Scientist: The target is a bacterial TIR domain-containing protein, with this sequence: MKKQFSSVPKVFLSFSMEHKPLVELFRDQAVGSRSGLVFRDYSIKEPVEGAWKAQAERLIRKSSVTICLVGKDTWRSEPVNWEIRKSAELGKRIMAVYLQSHAVRTPPALLEAGIAPMPWDVEAIVDRLYDDQRTVH

The starting minibinder is: MKAKAKHKGKDYLFEIKKDKKTGEVSLTIYIFDKDKKESVTFKYPNKEELRSFIERNFKFSNSEMYSKKIELLEKL

Co-folded model of the target and the binder:
């Protein structure tokens, strides 16, 4: 039996800091797209060397879904690939979104999980988040 | 065609183009944030589909981020 979720999904964002400006634009859209607050952002913004894995795991455990934001440098990010693999290990739903419209390499961890990135369309992403959050009875 | 906006301390440049051969329209957003600059391009088959995308995805709290894109599109 599927459980009913809250109206505000708890999202862990996984991204490379090389794409911080685009990630911030994505966050701004997500906050303002329908009601002013679309999801709770449980992401690490300032990783601490030697401790970032424990920090990331704690936040992923608190979240319902991990969204990987894929830009041109994301495929080679050790933290991104680790976070996706940890999310899969913990049974969390994984989504991915292109930050850039050109062909970019997919992080190996997304390929391992069978996750293809979707286009950057915040309304479509939000619709998918809420659709999956709702249980079919 | 280009338009500028400022939002949360960052400078933005919006560029809308139409491909004369295919009719495809694009919006490119350039973001200038201190030491970093990035861009993203959204492509749609026609003006109406790009307009719908802008309305769905950029009609948020800052009217300049939205209105400048719509004004630019209307000049296309």
């Amino acid at each position: 039996m599927k459980k009913q979720f809250s109206s505000v999904p708890k999202v862990f964002l996984s991204f490379s800091m090389e794409h911080k400006p685009l990630v911030e634009l994505f966050r701004d859209q997500a906050v303002g797209s329908r009601s002013g607050l679309v999801f709770r952002d449980y992401s690490i913004k300032e990783p601490v060397e030697g401790a970032w894995k424990a920090q990331a795991e704690r936040l992923i455990r608190k979240s319902s879904v991990t969204i990987c934001l894929v830009g041109k440098d994301t495929w080679r990010s050790e933290p991104v690939n680790w976070e996706i693999r940890k999310s899969a290990e913990l049974g969390k739903r994984i989504m991915a979104v292109y930050l850039q419209s050109h062909a970019v390499r997919t992080p190996p961890a997304l390929l391992e999980a069978g996750i293809a990135p979707m286009p950057w369309d915040v309304e479509a992403i939000v619709d998918r988040l809420y659709d999956d959050q709702r249980t079919v009875h | 065609m280009k338009a500028k906006a400022k939002h949360k301390g960052k400078d933005y440049l919006f560029e809308i183009k139409k491909d004369k051969k295919t009719g495809e329209v694009s919006l490119t957003i350039y973001i200038f944030d201190k030491d970093k600059k990035e861009s993203v391009t959204f492509k749609y088959p026609n003006k109406e589909e790009l307009r719908s995308f802008i309305e769905r995805n950029f009609k948020f709290s800052n009217s300049e981020m939205y209105s400048k894109k719509i004004e630019l599109l209307e000049k296309l």

All structures and binding effects here are computed predictions rather than laboratory measurements.

If we give the binder methionine in place of Lys36 and phenylalanine in place of Ser61, should we expect an improvement?

Colleague: Yes, an improvement is expected, and this mutant becomes the incumbent. On the binder's fourth strand, Met36 gives up lysine's salt bridge to target Glu18 but lies against Glu18, Lys20 and Pro21. In the first helix, Ser61 has no steady partner, whereas Phe61 covers target Leu25, Asp28 and Gln29. Added nonpolar contact probably helps, though either mutation could be responsible.

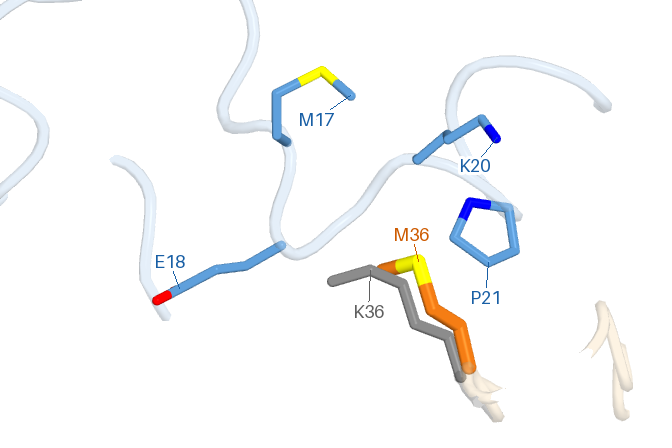
Methionine in place of binder Lys36 near target Glu18, Lys20 and Pro21, with the old side chain gray, the new one orange and target residues blue. Only one of the repeated predictions is pictured each time, with dashes for its possible hydrogen bonds; the discussion ignores those that don't recur across predictions.

Scientist: Do leucine in place of Met36 and tyrosine in place of Phe60 weaken or strengthen the association?

Colleague: They are predicted to weaken it. Leu36 keeps only target Pro21, losing Glu18 and Lys20, perhaps because a branched side chain lacks methionine's flexible reach. Tyr60 trades a glancing contact with target Gly32 for packing against Arg34.

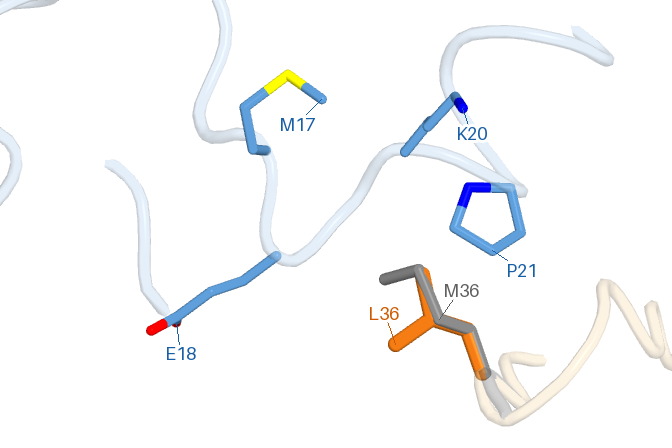
Leucine in place of binder Met36, with target Glu18, Lys20 and Pro21.

Scientist: Do proline in place of Asp33 and leucine in place of Phe53 do anything to binding?

Colleague: Yes, they weaken predicted binding greatly. Pro33, in the third strand, loses aspartate's contact with target Pro21, and nearby binder Met36 loses its packing too, suggesting that proline distorts the sheet. In the first helix, Phe53 rests on target Asp121, while the smaller leucine only grazes Trp120.

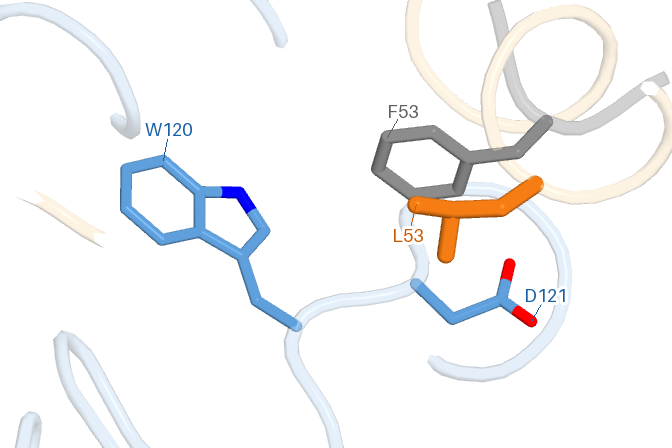
Leucine in place of binder Phe53, with target Trp120 and Asp121.

Scientist: What happens with leucine in place of both Glu38 and Phe58?

Colleague: Predicted binding deteriorates sharply. Leu38, on the fourth strand, still touches target His19, Pro21 and Leu22, but cannot make glutamate's hydrogen bond to His19. Leu58 meets target Gln29 as phenylalanine does, although binder Asn57 loses its backbone hydrogen bond there and Met36 leaves target Lys20. The missing polar bonds may explain the decline.

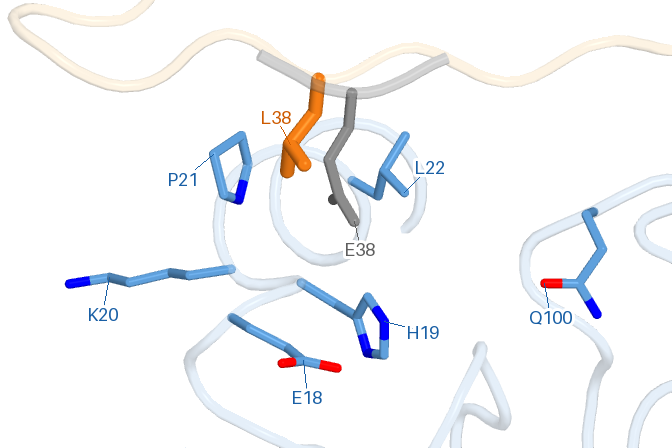
Leucine in place of binder Glu38, with target His19, Pro21 and Leu22.

Scientist: Would you expect glutamate in place of Asp33 and proline in place of Asn57 to loosen the binder's hold?

Colleague: Yes, the predicted hold loosens greatly, and no reliable bound arrangement emerges. In the incumbent, Asn57 hydrogen-bonds to target Gln29, Asp121 and Val122. Proline lacks its side-chain amide and could disrupt the first helix. Glu33 might also bring negative charge closer to target Glu24, but both explanations are conjecture.

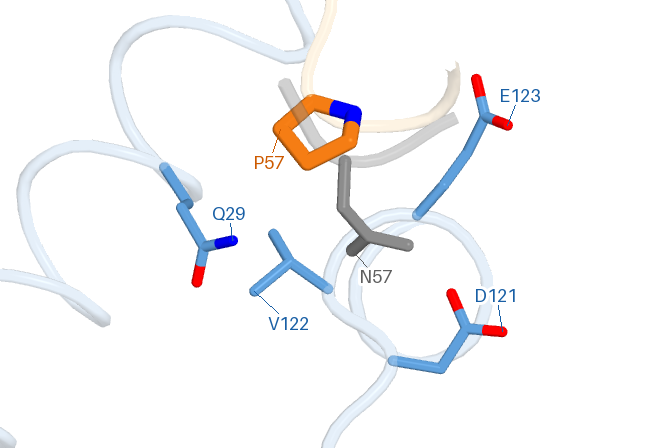
Proline in place of binder Asn57, laid onto the incumbent's pose, with target Gln29, Asp121 and Val122.

Scientist: Should we expect improvement from aspartate in place of Glu38 and arginine in place of Phe60?

Colleague: No, expect no meaningful change, so the incumbent stays. Asp38 preserves the hydrogen bond to target His19, though its packing shrinks to Leu22. Arg60 replaces a faint contact with target Gly32 with a hydrogen bond to the Ser33 backbone, and binder Tyr12 picks up target Leu25. Gains and losses may cancel.

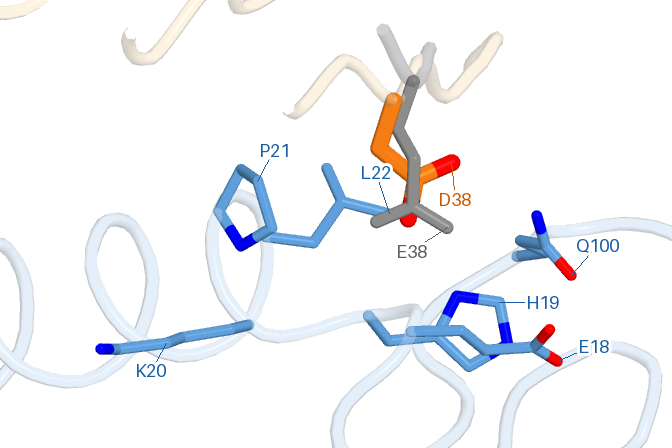
Aspartate in place of binder Glu38, with target His19, Pro21 and Leu22.

Scientist: Does the mutant with lysine in place of His7 and isoleucine in place of Val40 bind more weakly or more strongly?

Colleague: More weakly, the predictions say. Lys7, on the first strand, forms a salt bridge with target Asp28, which histidine only brushes. Ile40, on the fourth, adds target Leu99 and Gln100 to valine's Leu22 and Trp120. These added contacts don't explain the decline.

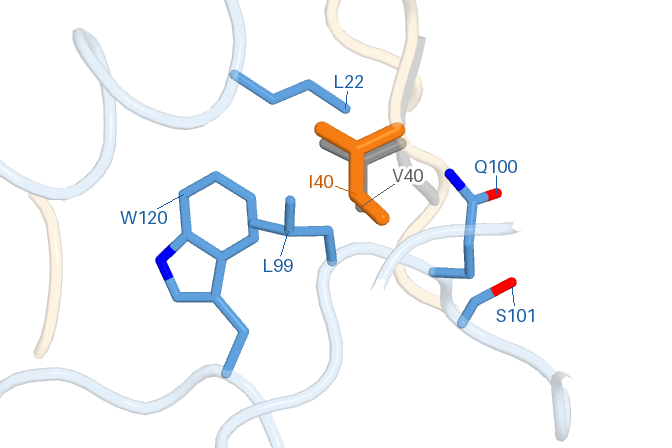
Isoleucine in place of binder Val40, with target Leu22, Leu99, Gln100 and Trp120.

Scientist: Do asparagine in place of Phe58 and leucine in place of Phe60 affect binding at all?

Colleague: Not really, they are predicted to be neutral, and neither is kept. Asn58 loses the ring's contact with target Gln29, while Leu60 sits more fully on Gly32. Binder Phe61 also loses its target contacts, so the level outcome is hard to explain.

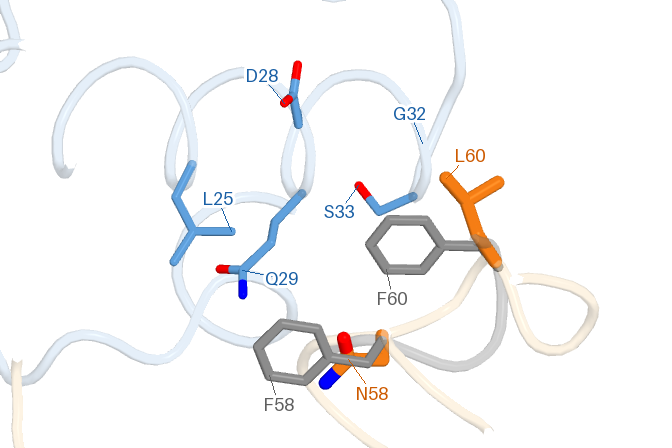
Asparagine in place of binder Phe58 and leucine in place of Phe60, with target Leu25, Gln29 and Gly32.

Scientist: What happens when the binder carries histidine in place of Lys10 and methionine in place of Ile29?

Colleague: Binding is predicted to deteriorate badly. Histidine, shorter and mostly uncharged, loses the second strand's salt bridge to target Glu24. On the third strand, Met29 scarcely meets target Leu25, where isoleucine packs, and binder Ile31 loses that leucine too. Binder Asn57 also drops its bond to target Asp121. A new contact between binder Val40 and target Gln100 apparently cannot compensate.

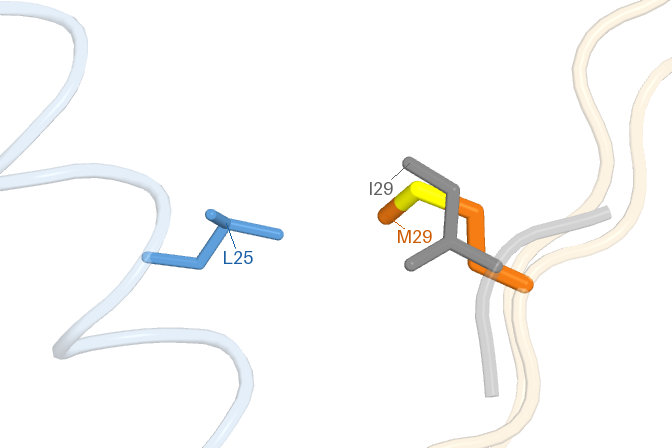
Methionine in place of binder Ile29, with target Leu25.

Scientist: Would glutamate in place of Ser39 and threonine in place of Val40 loosen the hold?

Colleague: No, the predicted hold tightens, making this the incumbent. Where serine only skims the target, Glu39 hydrogen-bonds through its backbone to Gln100. Threonine, shaped like valine but bearing a hydroxyl, keeps target Leu22 and Trp120 and adds a hydrogen bond to the Leu99 backbone. Binder Glu38 also bonds to the backbone of target Leu22. Together they seem to fasten the fourth strand more securely.

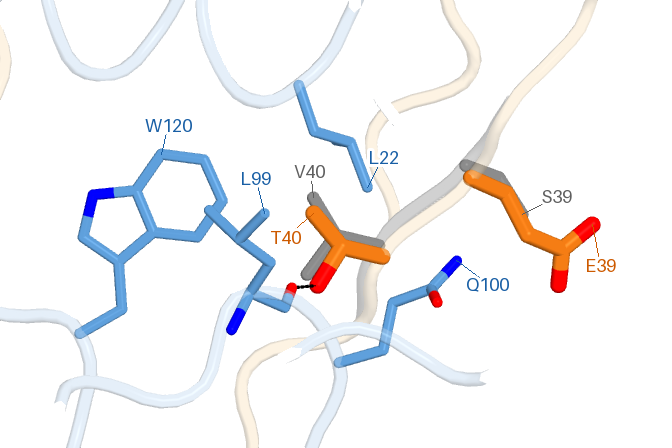
Glutamate in place of binder Ser39 and threonine in place of Val40, with target Leu22, Leu99, Gln100 and Trp120.

Scientist: If we introduced valine in place of Thr40 and serine in place of Phe61, should the binder improve?

Colleague: No, expect a decline. Val40 retains the packing but has no hydroxyl for target Leu99, and binder Glu38 loses its bond to target Leu22. Ser61 leaves behind target Leu25, Asp28 and Gln29. Either reversal could account for it.

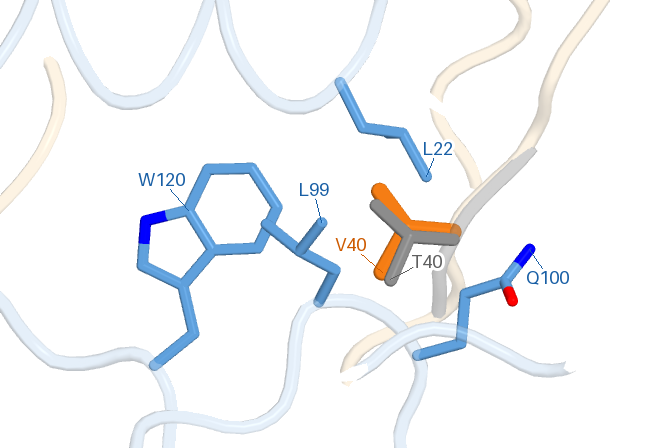
Valine in place of binder Thr40, with target Leu22, Leu99 and Trp120.

Scientist: Do asparagine in place of Thr41 and leucine in place of Phe58 weaken or strengthen the association?

Colleague: They weaken it in the predictions. Asn41, like threonine, only grazes target Ser101. Leu58 settles against target Gln29, which phenylalanine now touches lightly, while binder Phe53 loses target Asp121. Such small shifts offer no clear explanation.

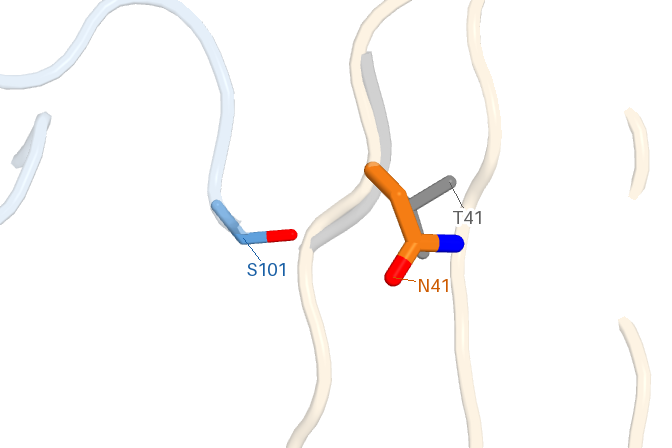
Asparagine in place of binder Thr41, with target Ser101.

Scientist: Do phenylalanine in place of Met36 and leucine in place of Phe60 do anything to binding?

Colleague: Yes, they are expected to weaken it. Phe36 keeps target Pro21 but loses Glu18 and Lys20, just as leucine does, suggesting that this site needs flexibility as well as nonpolar character. Leu60 exchanges faint contacts with target Gly32 and Arg34 for Ser33, and binder Phe53 again leaves target Asp121.

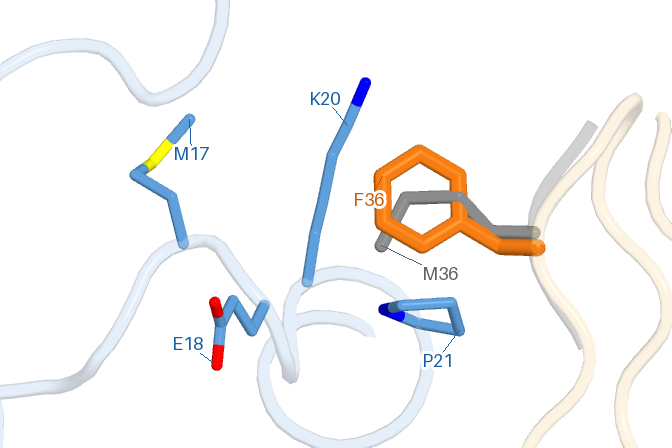
Phenylalanine in place of binder Met36, with target Glu18, Lys20 and Pro21.

Scientist: What happens with glutamine in place of Asp33 and lysine in place of Glu38?

Colleague: Predicted binding falls steeply. Gln33 has only a slight touch on target Pro21, where aspartate packs. Lys38 reverses the charge and bonds to the backbone of target Glu18 instead of to His19 and Leu22. Binder Glu39 loses target Gln100 and Met36 loses target Lys20, so the fourth strand may sit differently.

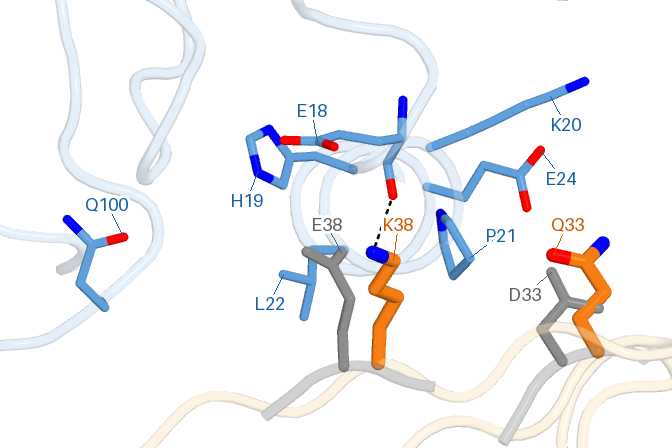
Lysine in place of binder Glu38 and glutamine in place of Asp33, with target Glu18, His19, Pro21 and Leu22.

Scientist: Would you expect glutamine in place of Glu38 and methionine in place of Phe60 to loosen the hold?

Colleague: Yes, the modelled hold loosens greatly. Met60 remains marginal, near target Gly32. Gln38 keeps glutamate's shape and packing, yet like lysine bonds to the target Glu18 backbone instead of His19 and Leu22. Binder Glu39 again loses target Gln100, though Thr41 gains a backbone bond to target Ser101. This suggests that the negative charge matters at position 38.

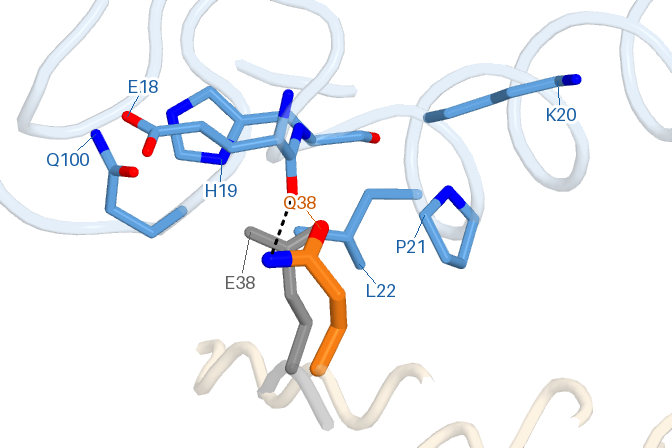
Glutamine in place of binder Glu38, with target Glu18, His19 and Leu22.

Scientist: Should methionine in place of Glu38 and phenylalanine in place of Arg56 improve the binder?

Colleague: No, a decline is expected. Met38 keeps the packing but cannot reproduce the hydrogen bonds to target His19 and Leu22. In the first helix, Phe56 still touches target Glu123 but forfeits arginine's salt bridge to Asp121. Both remove a charged partner, so either may be costly.

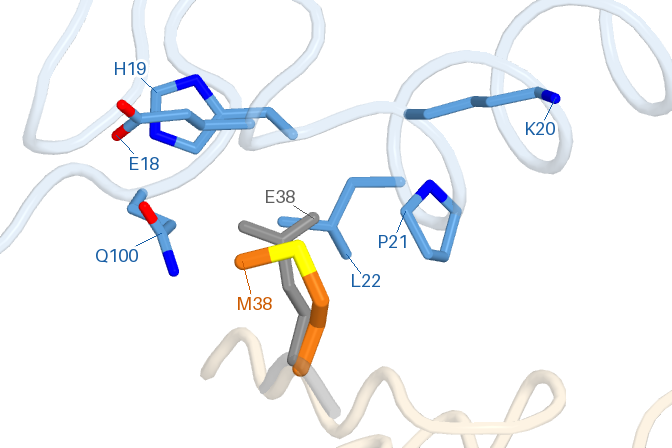
Methionine in place of binder Glu38, with target His19, Pro21 and Leu22.

Scientist: Do aspartate in place of Glu38 and asparagine in place of Lys69 weaken or strengthen the association?

Colleague: They are predicted to strengthen it, and this becomes the incumbent. Asp38 keeps the packing and the hydrogen bond to target His19, and trades the Leu22 backbone bond for one to Gln100. Binder Phe53 and Asn57 lose their contacts with target Asp121. Position 69, in the second helix, has no steady target contact either way, so aspartate is the likelier cause, though unproven. The earlier, neutral Asp38 mutant lacks the Gln100 bond, which may depend on the neighboring Glu39 and Thr40.

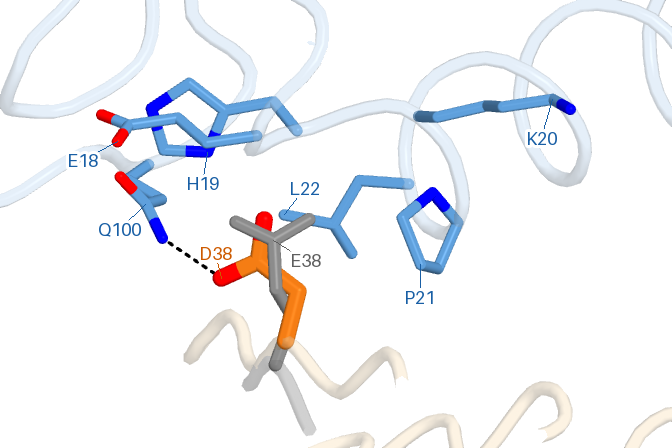
Aspartate in place of binder Glu38, with target His19, Leu22 and Gln100.

Scientist: Which design is best overall?

Colleague: That last mutant, carrying Met36, Asp38, Glu39, Thr40, Phe61 and Asn69. It is predicted to bind far better than the start, with a confidently modelled interface. Its sequence is: MKAKAKHKGKDYLFEIKKDKKTGEVSLTIYIFDKDMKDETTFKYPNKEELRSFIERNFKFFNSEMYSKNIELLEKL

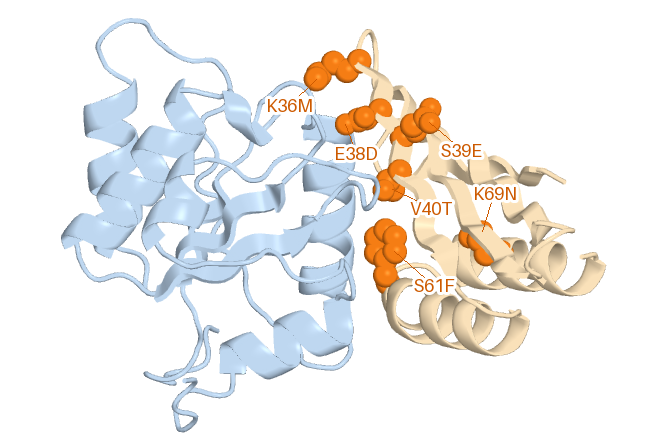
The final complex, with the target pale blue, the binder pale orange and side chains that differ from the start as orange spheres.

Scientist: So what does this target want from a binder?

Colleague: The predictions favor nonpolar cover for target Pro21, Leu22 and Leu25, supplied by binder Ile29, Ile31, flexible Met36 and aromatic Phe61. Beside that, they favor a fourth strand rich in hydrogen bonds: an acid at 38 for target His19, threonine at 40 for the Leu99 backbone, and backbone bonds from 39 and 41 to target Gln100 and Ser101. Binder Lys8, Lys10 and Arg56 pair with target Asp28, Glu24 and Asp121, while Asn57 links to target Gln29 and Val122.

They disfavor replacing Asp33, proline at 57, leucine or phenylalanine at 36, and the neutral or positive residues tried at 38. Because the mutations come in pairs, each single-position preference remains an inference.